The starting design was a 69-residue minibinder modelled against an alpha-L-rhamnosidase C-terminal domain-containing protein from Streptomyces, possibly a single domain of it.

Target sequence: MNQTAESVGYRQLEIAPAVVGDLSHASGSYRTPQGVVSSAWNKDDRGRLTLKVGVPVGSTALVRVPADPQDHVTAHGSSRPTSEGRTADTANYRVGAGRYTFTVG

Starting design: SNDPRRLEILRRVGEHVVRMVAERKGDSVVARVTKPGPNPLHIFAEARGMTTRELLEALIPMTRQFLGL

Computed backbone of the complex, before any changes:
């Protein structure tokens, strides 16, 4: 979870999970000045990715969801995630405080 | 070598020292990265086809990301 140049004290976070080769799932949490930030992801036997993130009150986050251009991505949670476009290997969403689930298929 | 059944190390990541533990559990390896204190870090991961050392090394980027590095 990275701060951006425009954030102080983890108010604006970047959540960009590194879904590397042979990992089937990973999770983590870290207490920041704003509260606990968390992420957890799992890949099923078909390679479908589920990513769950938690963003503390007082923070917003840019979530870079690993996804190829042809993948279908769903995003939902405590409030409506705002799509901020895609790159060759991510689908990007801005979220406020709350809990969110992203799926990639 | 690179795949002891259990591997525990202390690793400096930026200004922090984290405890990294990986252990073989049947077909897979599980690992935890922890840092205590007022700002605790907890990371868990599982992989197949990796050694204990490989899994700990793979968690270093995630650890850096959580710590804002």
């Amino acid at each position: 979870m990275n701060q951006t140049a425009e954030s102080v004290g983890y108010r604006q976070l970047e959540i960009a999970p590194a879904v590397v080769g042979d990992l089937s799932h990973a999770s983590g949490s870290y207490r920041t000045p704003q509260g606990v930030v968390s992420s957890a992801w799992n890949k099923d036997d078909r390679g479908r990715l589920t990513l769950k993130v938690g963003v503390p009150v007082g923070s917003t986050a840019l979530v870079r969801v690993p996804a190829d251009p042809q993948d279908h991505v769903t995003a939902h949670g405590s409030s409506r995630p705002t799509s901020e476009g895609r790159t060759a290997d991510t689908a990007n969403y801005r979220v406020g405080a709350g809990r969110y689930t992203f799926t990639v298929g | 070598s690179n795949d002891p059944r259990r591997l525990e190390i202390l690793r400096r990541v930026g200004e922090h020292v984290v405890r990294m533990v990986a252990e073989r559990k049947g077909d897979s390896v599980v690992a935890r990265v922890t840092k205590p204190g007022p700002n605790p870090l907890h990371i868990f991961a599982e992989a197949r086809g990796m050694t204990t050392r490989e899994l700990l090394e793979a968690l270093i980027p995630m650890t850096r990301q959580f710590l804002g590095l």

The binder's fourth strand and the loop before it lay alongside target residues 22 to 31, joined to them by backbone hydrogen bonds as in a shared sheet. A binder helix added side-chain contacts, with Met62 against target Ala26 and Ser27, and Phe66 and Leu67 against target Tyr30.

All structures and outcomes here were computed rather than measured. Each variant was made from the best design so far and compared with it, and mutations always refer to the binder.

## Variant 1

In the presence of p.Glu46Asp/p.Leu67Gly, predicted binding appeared greatly diminished. Glu46 had hydrogen-bonded to target Ser24 and His25, while Leu67 had rested against target Tyr30 and bonded through its backbone to target Tyr10. Aspartate has a shorter reach, and glycine removes the side chain and can loosen a helix. The variant could not be placed reliably, leaving the cause uncertain. The starting design was retained.

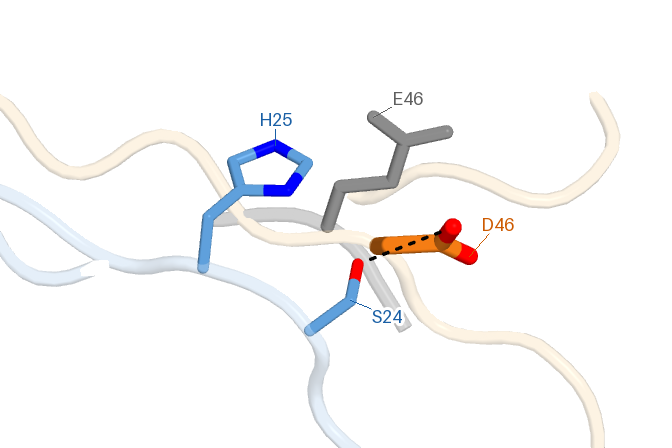
The p.Glu46Asp site near target Ser24 and His25, with the old side chain gray, the new one orange and target residues blue. Dashes in these pictures mark polar contacts in a single prediction; the text goes by what most predictions agree on, which may be fewer bonds.

## Variant 2

Carrying p.Met62Lys/p.Phe66His, the binder was predicted to interact far more weakly than the starting design. Met62 had covered target Ala26 and Ser27, and Phe66 had lain across target Met1 and Gly28 to Tyr30. No dependable binding arrangement emerged. Both replacements are more polar and may have been costly to bury, although their effects could not be separated.

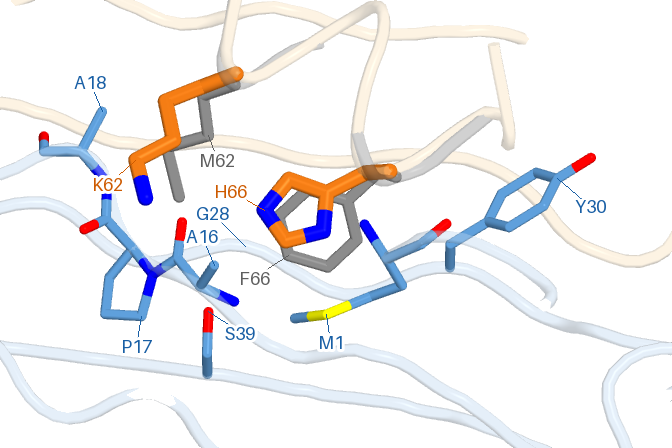
The p.Met62Lys/p.Phe66His variant laid onto the earlier design's pose, with target residues including Gly28 and Tyr30.

## Variant 3

Given p.Gln65Ile, the model expected diminished binding. The glutamine side chain had hydrogen-bonded to the backbone of target Ala16. Isoleucine, which has no polar side-chain group, instead touched target Met1 and made backbone bonds to target Met1 and Asn2. These contacts with the chain's end apparently did not replace the lost bond, and the mutation was dropped.

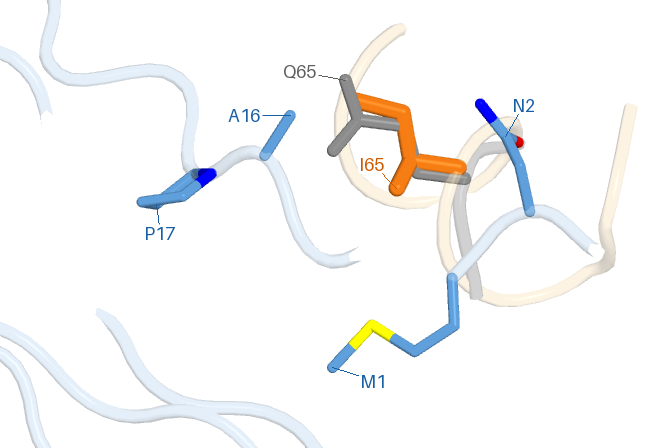
The p.Gln65Ile site with target Met1, Asn2, Ala16 and Pro17.

## Variant 4

With p.Gln65Ile/p.Leu67Trp, the binder was predicted to fall far short of the starting design. Its position on the target became uncertain. Because Ile65 alone had cost less, the additional damage probably came from tryptophan, whose double ring may not have fitted where Leu67 met target Tyr30.

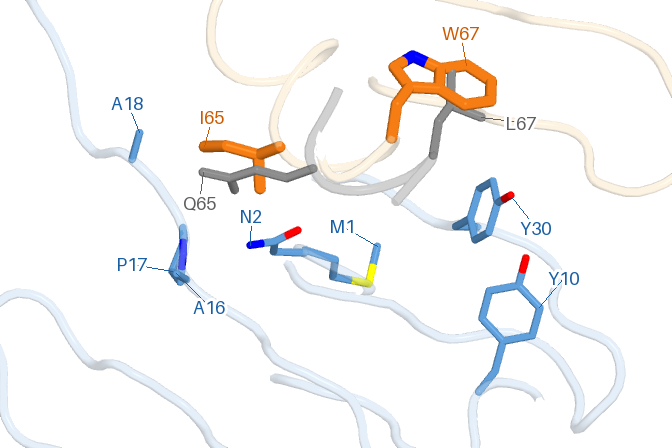
The p.Gln65Ile/p.Leu67Trp sites with target residues including Tyr10, Ala16 and Tyr30.

## Variant 5

In the presence of p.Ala45Val/p.Leu67Gly, modelled binding appeared sharply reduced, with no reliable placement. Ala45 had sat against target Ala26, where a branched valine might crowd the paired strands. However, Gly67 had also been present in the large decline of variant 1, so loss of the leucine could have sufficed. Neither mutation was kept.

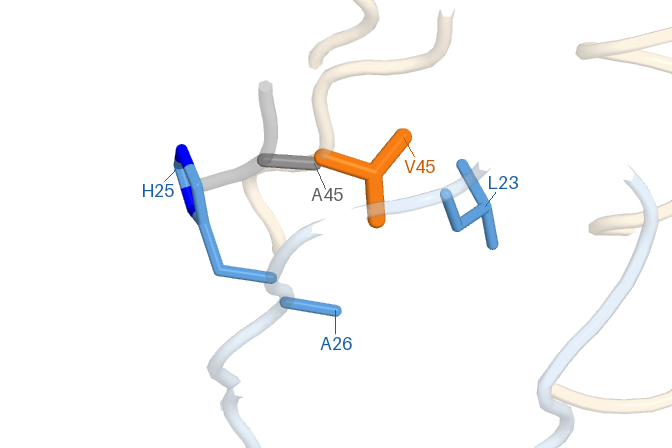
The p.Ala45Val site with target Leu23, His25 and Ala26.

## Variant 6

Carrying p.Arg48Glu/p.Phe66Ala, the binder formed a much weaker predicted interaction than the starting design. Arg48 had paired through its backbone with target Asp22, so glutamate could have brought like charges together. Alanine removed the ring that covered target Gly28 to Tyr30. Either explanation was plausible, and the modelled complex was too uncertain to distinguish them.

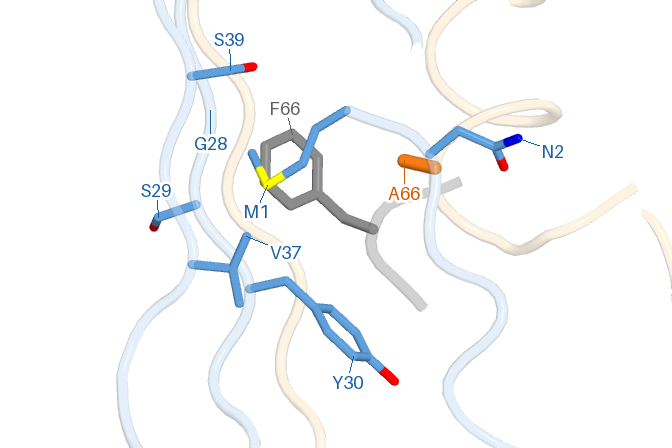
The p.Phe66Ala site with target residues including Gly28, Ser29 and Tyr30.

## Variant 7

Given p.Asn39His, the model expected improved binding. Asn39, in the loop before the pairing strand, had touched target Tyr30 and hydrogen-bonded to the backbone of target Arg31. Histidine kept both interactions and also reached target Pro33. Its ring probably helped by offering a broader surface while retaining a hydrogen-bonding group. This variant became the best design so far.

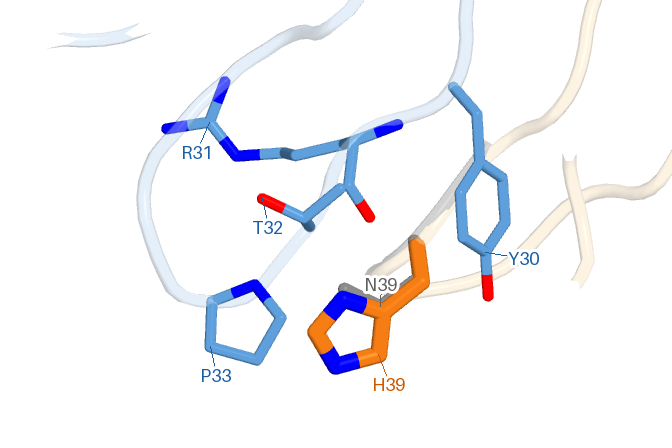
The p.Asn39His site with target Tyr30, Arg31, Thr32 and Pro33.

## Variant 8

With p.Gly68Lys, the binder was predicted to perform like the best design so far. Gly68 had only grazed target Asn2 and Thr4, and lysine found no lasting partner. Binder Leu69 gained contact with target Tyr30 and Val37, while Phe44 lost contact with target His25 and Glu46 lost its bonds to target Ser24. These changes may have offset one another, and lysine was not adopted.

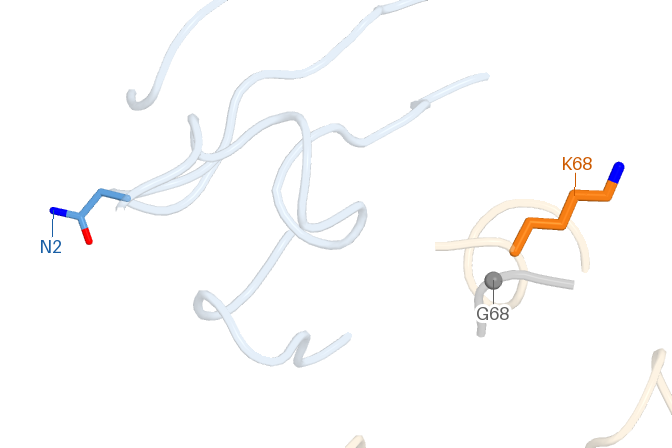
The p.Gly68Lys site with target Asn2.

## Variant 9

In the presence of p.Pro40Ala/p.Ala47Arg, predicted binding appeared greatly diminished. Ala40 kept the backbone bond to target Arg31 but lacked proline's close fit against that residue. Arg47 preserved the contact with target Leu23 and added a salt bridge and a hydrogen bond to target Asp22. Binder Phe66 lost a contact it had by then made with target Val37.

The new salt bridge was therefore no guarantee of improvement. Losing proline's loop rigidity or accommodating a bulky arginine may have outweighed it, and both mutations were discarded.

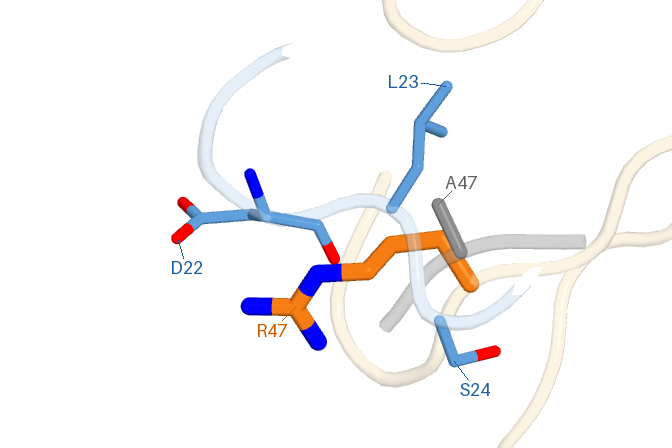
The p.Ala47Arg site with target Asp22, Leu23 and Ser24.

## Variant 10

Carrying p.Phe44Glu/p.Gln65Asn, the binder formed a stronger predicted interaction than the best design so far. Glu44 retained the backbone pairing with target Ser27 but gave up the ring contact with target His25. Gln65 had only brushed the target in the His39 design, whereas the shorter Asn65 nestled against target Ala16 and hydrogen-bonded to the backbones of target Glu14 and Ala16. That fit offered a plausible explanation, though neither mutation was tested alone. Both were carried forward.

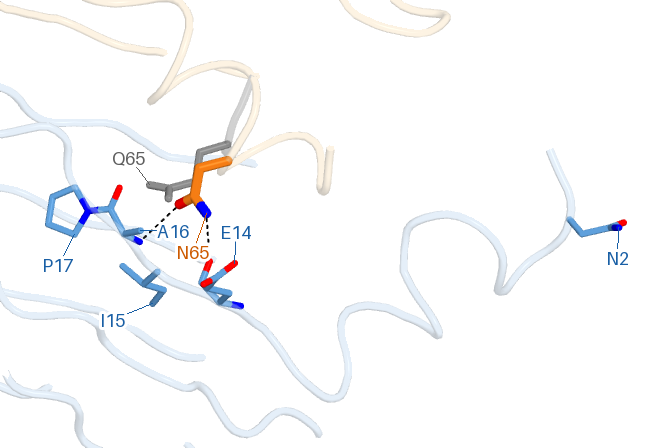
The p.Gln65Asn site with target residues including Glu14, Ile15 and Ala16.

## Variant 11

Given p.Glu44Tyr/p.Asn65Val, the model expected weaker binding. Tyr44 restored an aromatic contact with target His25. Val65 lay against target Glu14 to Ala16 but could not make asparagine's side-chain hydrogen bonds. Elsewhere, binder Ala58 reached target Val20 and Met62 left target Ala26. As with Ile65, the result suggested that nonpolar contact was a poor substitute for bonding to the target backbone. Glu44 and Asn65 stayed.

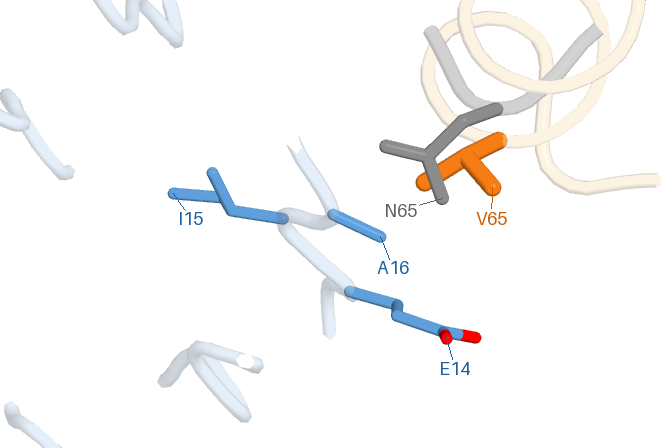
The p.Asn65Val site with target Glu14, Ile15 and Ala16.

## Variant 12

With p.Glu46Leu/p.Asn65Ile, the binder was predicted to underperform the best design so far by a wide margin. Leu46 kept the backbone pairing with target Ser24 and His25 but lost glutamate's other contacts there. Ile65 exchanged the bonds to target Glu14 and Ala16 for nonpolar contact with target Met1 and Ala16. The backbones of binder Ile65 and Gly68 bonded to target Met1, and Phe66 left target Val37. Removing polar interactions at both sites may explain the size of the decline.

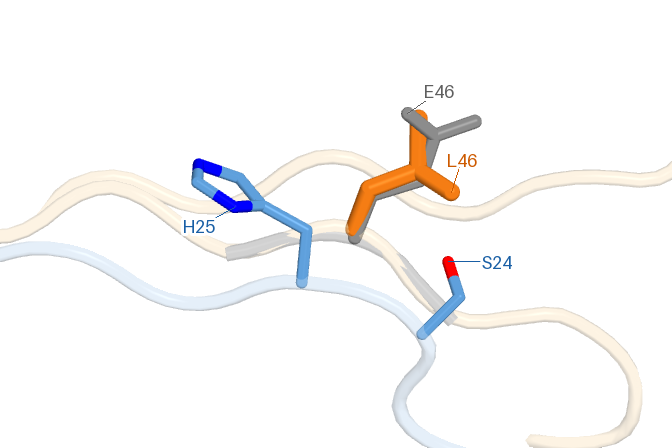
The p.Glu46Leu site with target Ser24 and His25.

## Variant 13

In the presence of p.Phe66Lys/p.Leu67Phe, modelled binding appeared much weaker, and no trustworthy arrangement was found. Phe66 had covered target Gly28 to Tyr30 and Val37, with Leu67 beside it on target Tyr30. Lysine put a charge into this patch, and phenylalanine added bulk next door. Moving the aromatic ring one position along evidently did not preserve the fit, so the original pair remained.

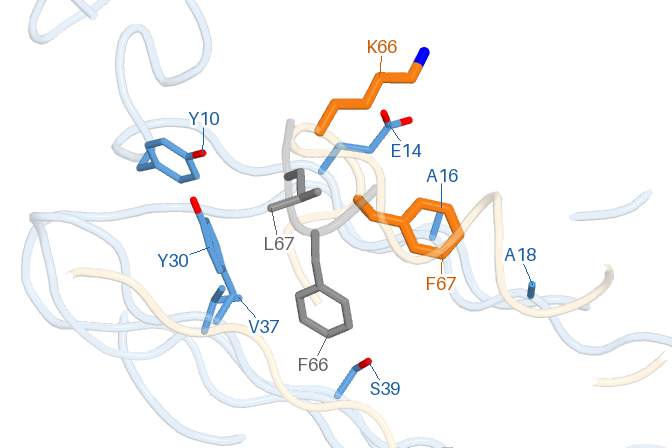
The p.Phe66Lys/p.Leu67Phe variant laid onto the earlier design's pose, with target residues including Tyr30 and Val37.

## Variant 14

Carrying p.Ala47Gly/p.Gly68Asp, the binder was predicted to interact more strongly than the best design so far. Gly47 lost alanine's close contact with target Leu23. Position 68 remained peripheral, skimming target Arg11 instead of Glu6.

The gains appeared at binder Leu69, which bonded through its backbone to target Arg11 and settled against target Leu13 and Val37, while Phe66 lost contact with Val37. The benefit may thus have come indirectly from repositioning the binder's tail. Neither mutation could be credited alone, and both were carried forward.

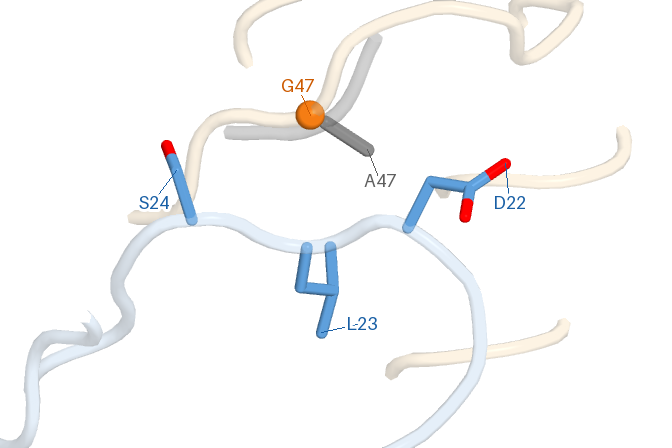
The p.Ala47Gly site with target Asp22, Leu23 and Ser24.

## Variant 15

Given p.Ile43Leu/p.Arg48Pro, the model expected diminished binding. Leu43 made closer contact with target Gly28 than isoleucine had. Pro48 touched target Ser24 but lost the backbone bond to target Asp22, and binder Leu69 lost its bond to target Arg11. Proline lacks a backbone amide hydrogen and fits poorly into paired strands, making it the likelier cause. Neither mutation was retained.

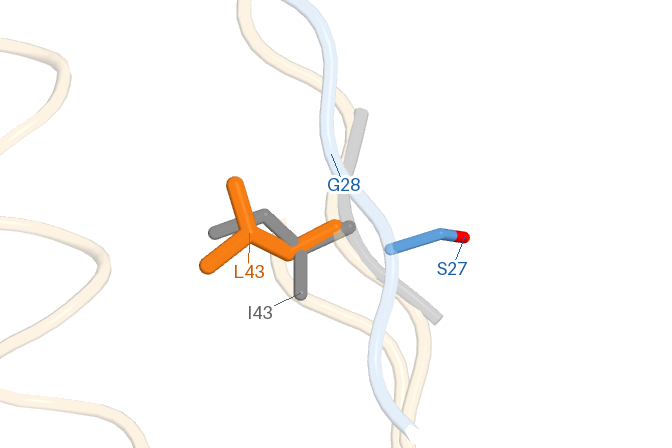
The p.Ile43Leu site with target Ser27 and Gly28.

## Variant 16

With p.His42Tyr/p.Glu46Arg, the binder was predicted to perform about as well as the best design so far, which was kept. Tyr42 preserved the backbone pairing with target Ser29, and Arg46 preserved that with target Ser24 and His25, although glutamate's other contacts disappeared. Unless the mutations compensated for each other, these positions mattered mainly through their backbones. This also suggested that losing the Glu46 side-chain contacts had not by itself caused the declines in variants 1 and 12.

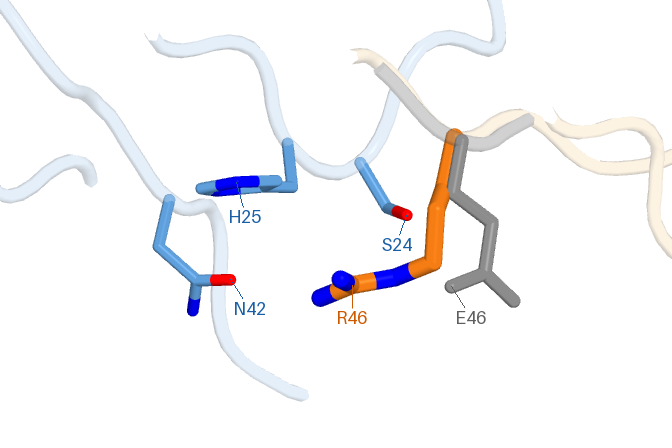
The p.Glu46Arg site with target Ser24, His25 and Asn42.

## Variant 17

In the presence of p.Gly49Ser, predicted binding appeared essentially unaffected. Gly49, in the loop after the pairing strand, had only grazed target Asp22, and serine made no consistent target contact. The added hydroxyl seemingly had nothing to engage, and glycine was kept.

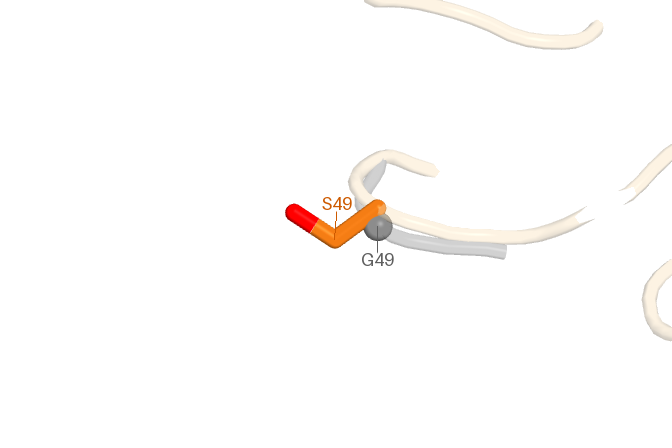
The p.Gly49Ser site, with no target residue close enough to be drawn.

## Final design

The best design overall was variant 14, carrying p.Asn39His/p.Phe44Glu/p.Ala47Gly/p.Gln65Asn/p.Gly68Asp relative to the start. Its interface was modelled with confidence, and its predicted binding was far better than that of the starting design.

Final sequence: SNDPRRLEILRRVGEHVVRMVAERKGDSVVARVTKPGPHPLHIEAEGRGMTTRELLEALIPMTRNFLDL

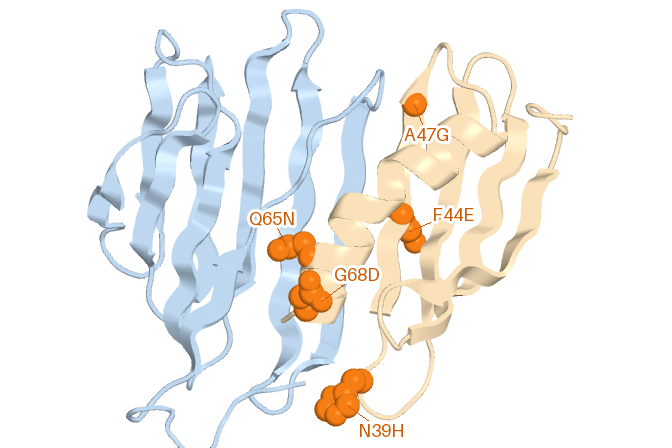
The whole final complex, with the target pale blue, the binder pale orange and side chains that differ from the start as orange spheres.

## What the predictions favored

The predictions favored a binder that paired along the target's exposed strand, with backbone bonds from binder positions 40, 42, 44, 46 and 48 to target residues between Arg31 and Asp22. Side chains at 42, 44 and 46 appeared to have some latitude. In the preceding loop, the preferred arrangement had His39 combining a hydrogen bond with ring contact near target Tyr30 and Pro33, and Pro40 against target Arg31.

The favored nonpolar surface placed binder Ala45 and Met62 over target Ala26, binder Leu41, Phe66 and Leu67 around target Tyr30, and binder Leu69 against target Leu13 and Val37. Position 65 was best served by a short polar side chain, asparagine, able to bond to the backbone of target Glu14 and Ala16. Positions 49 and 68 made little direct contact.

The predictions argued against branched nonpolar residues at 65 and, less certainly, proline at 48 or arginine at 47. Every variant that replaced Phe66 or Leu67 fared far worse, although each carried a second mutation, so the safest reading was to preserve both and avoid adding charge or changing bulk around target Tyr30.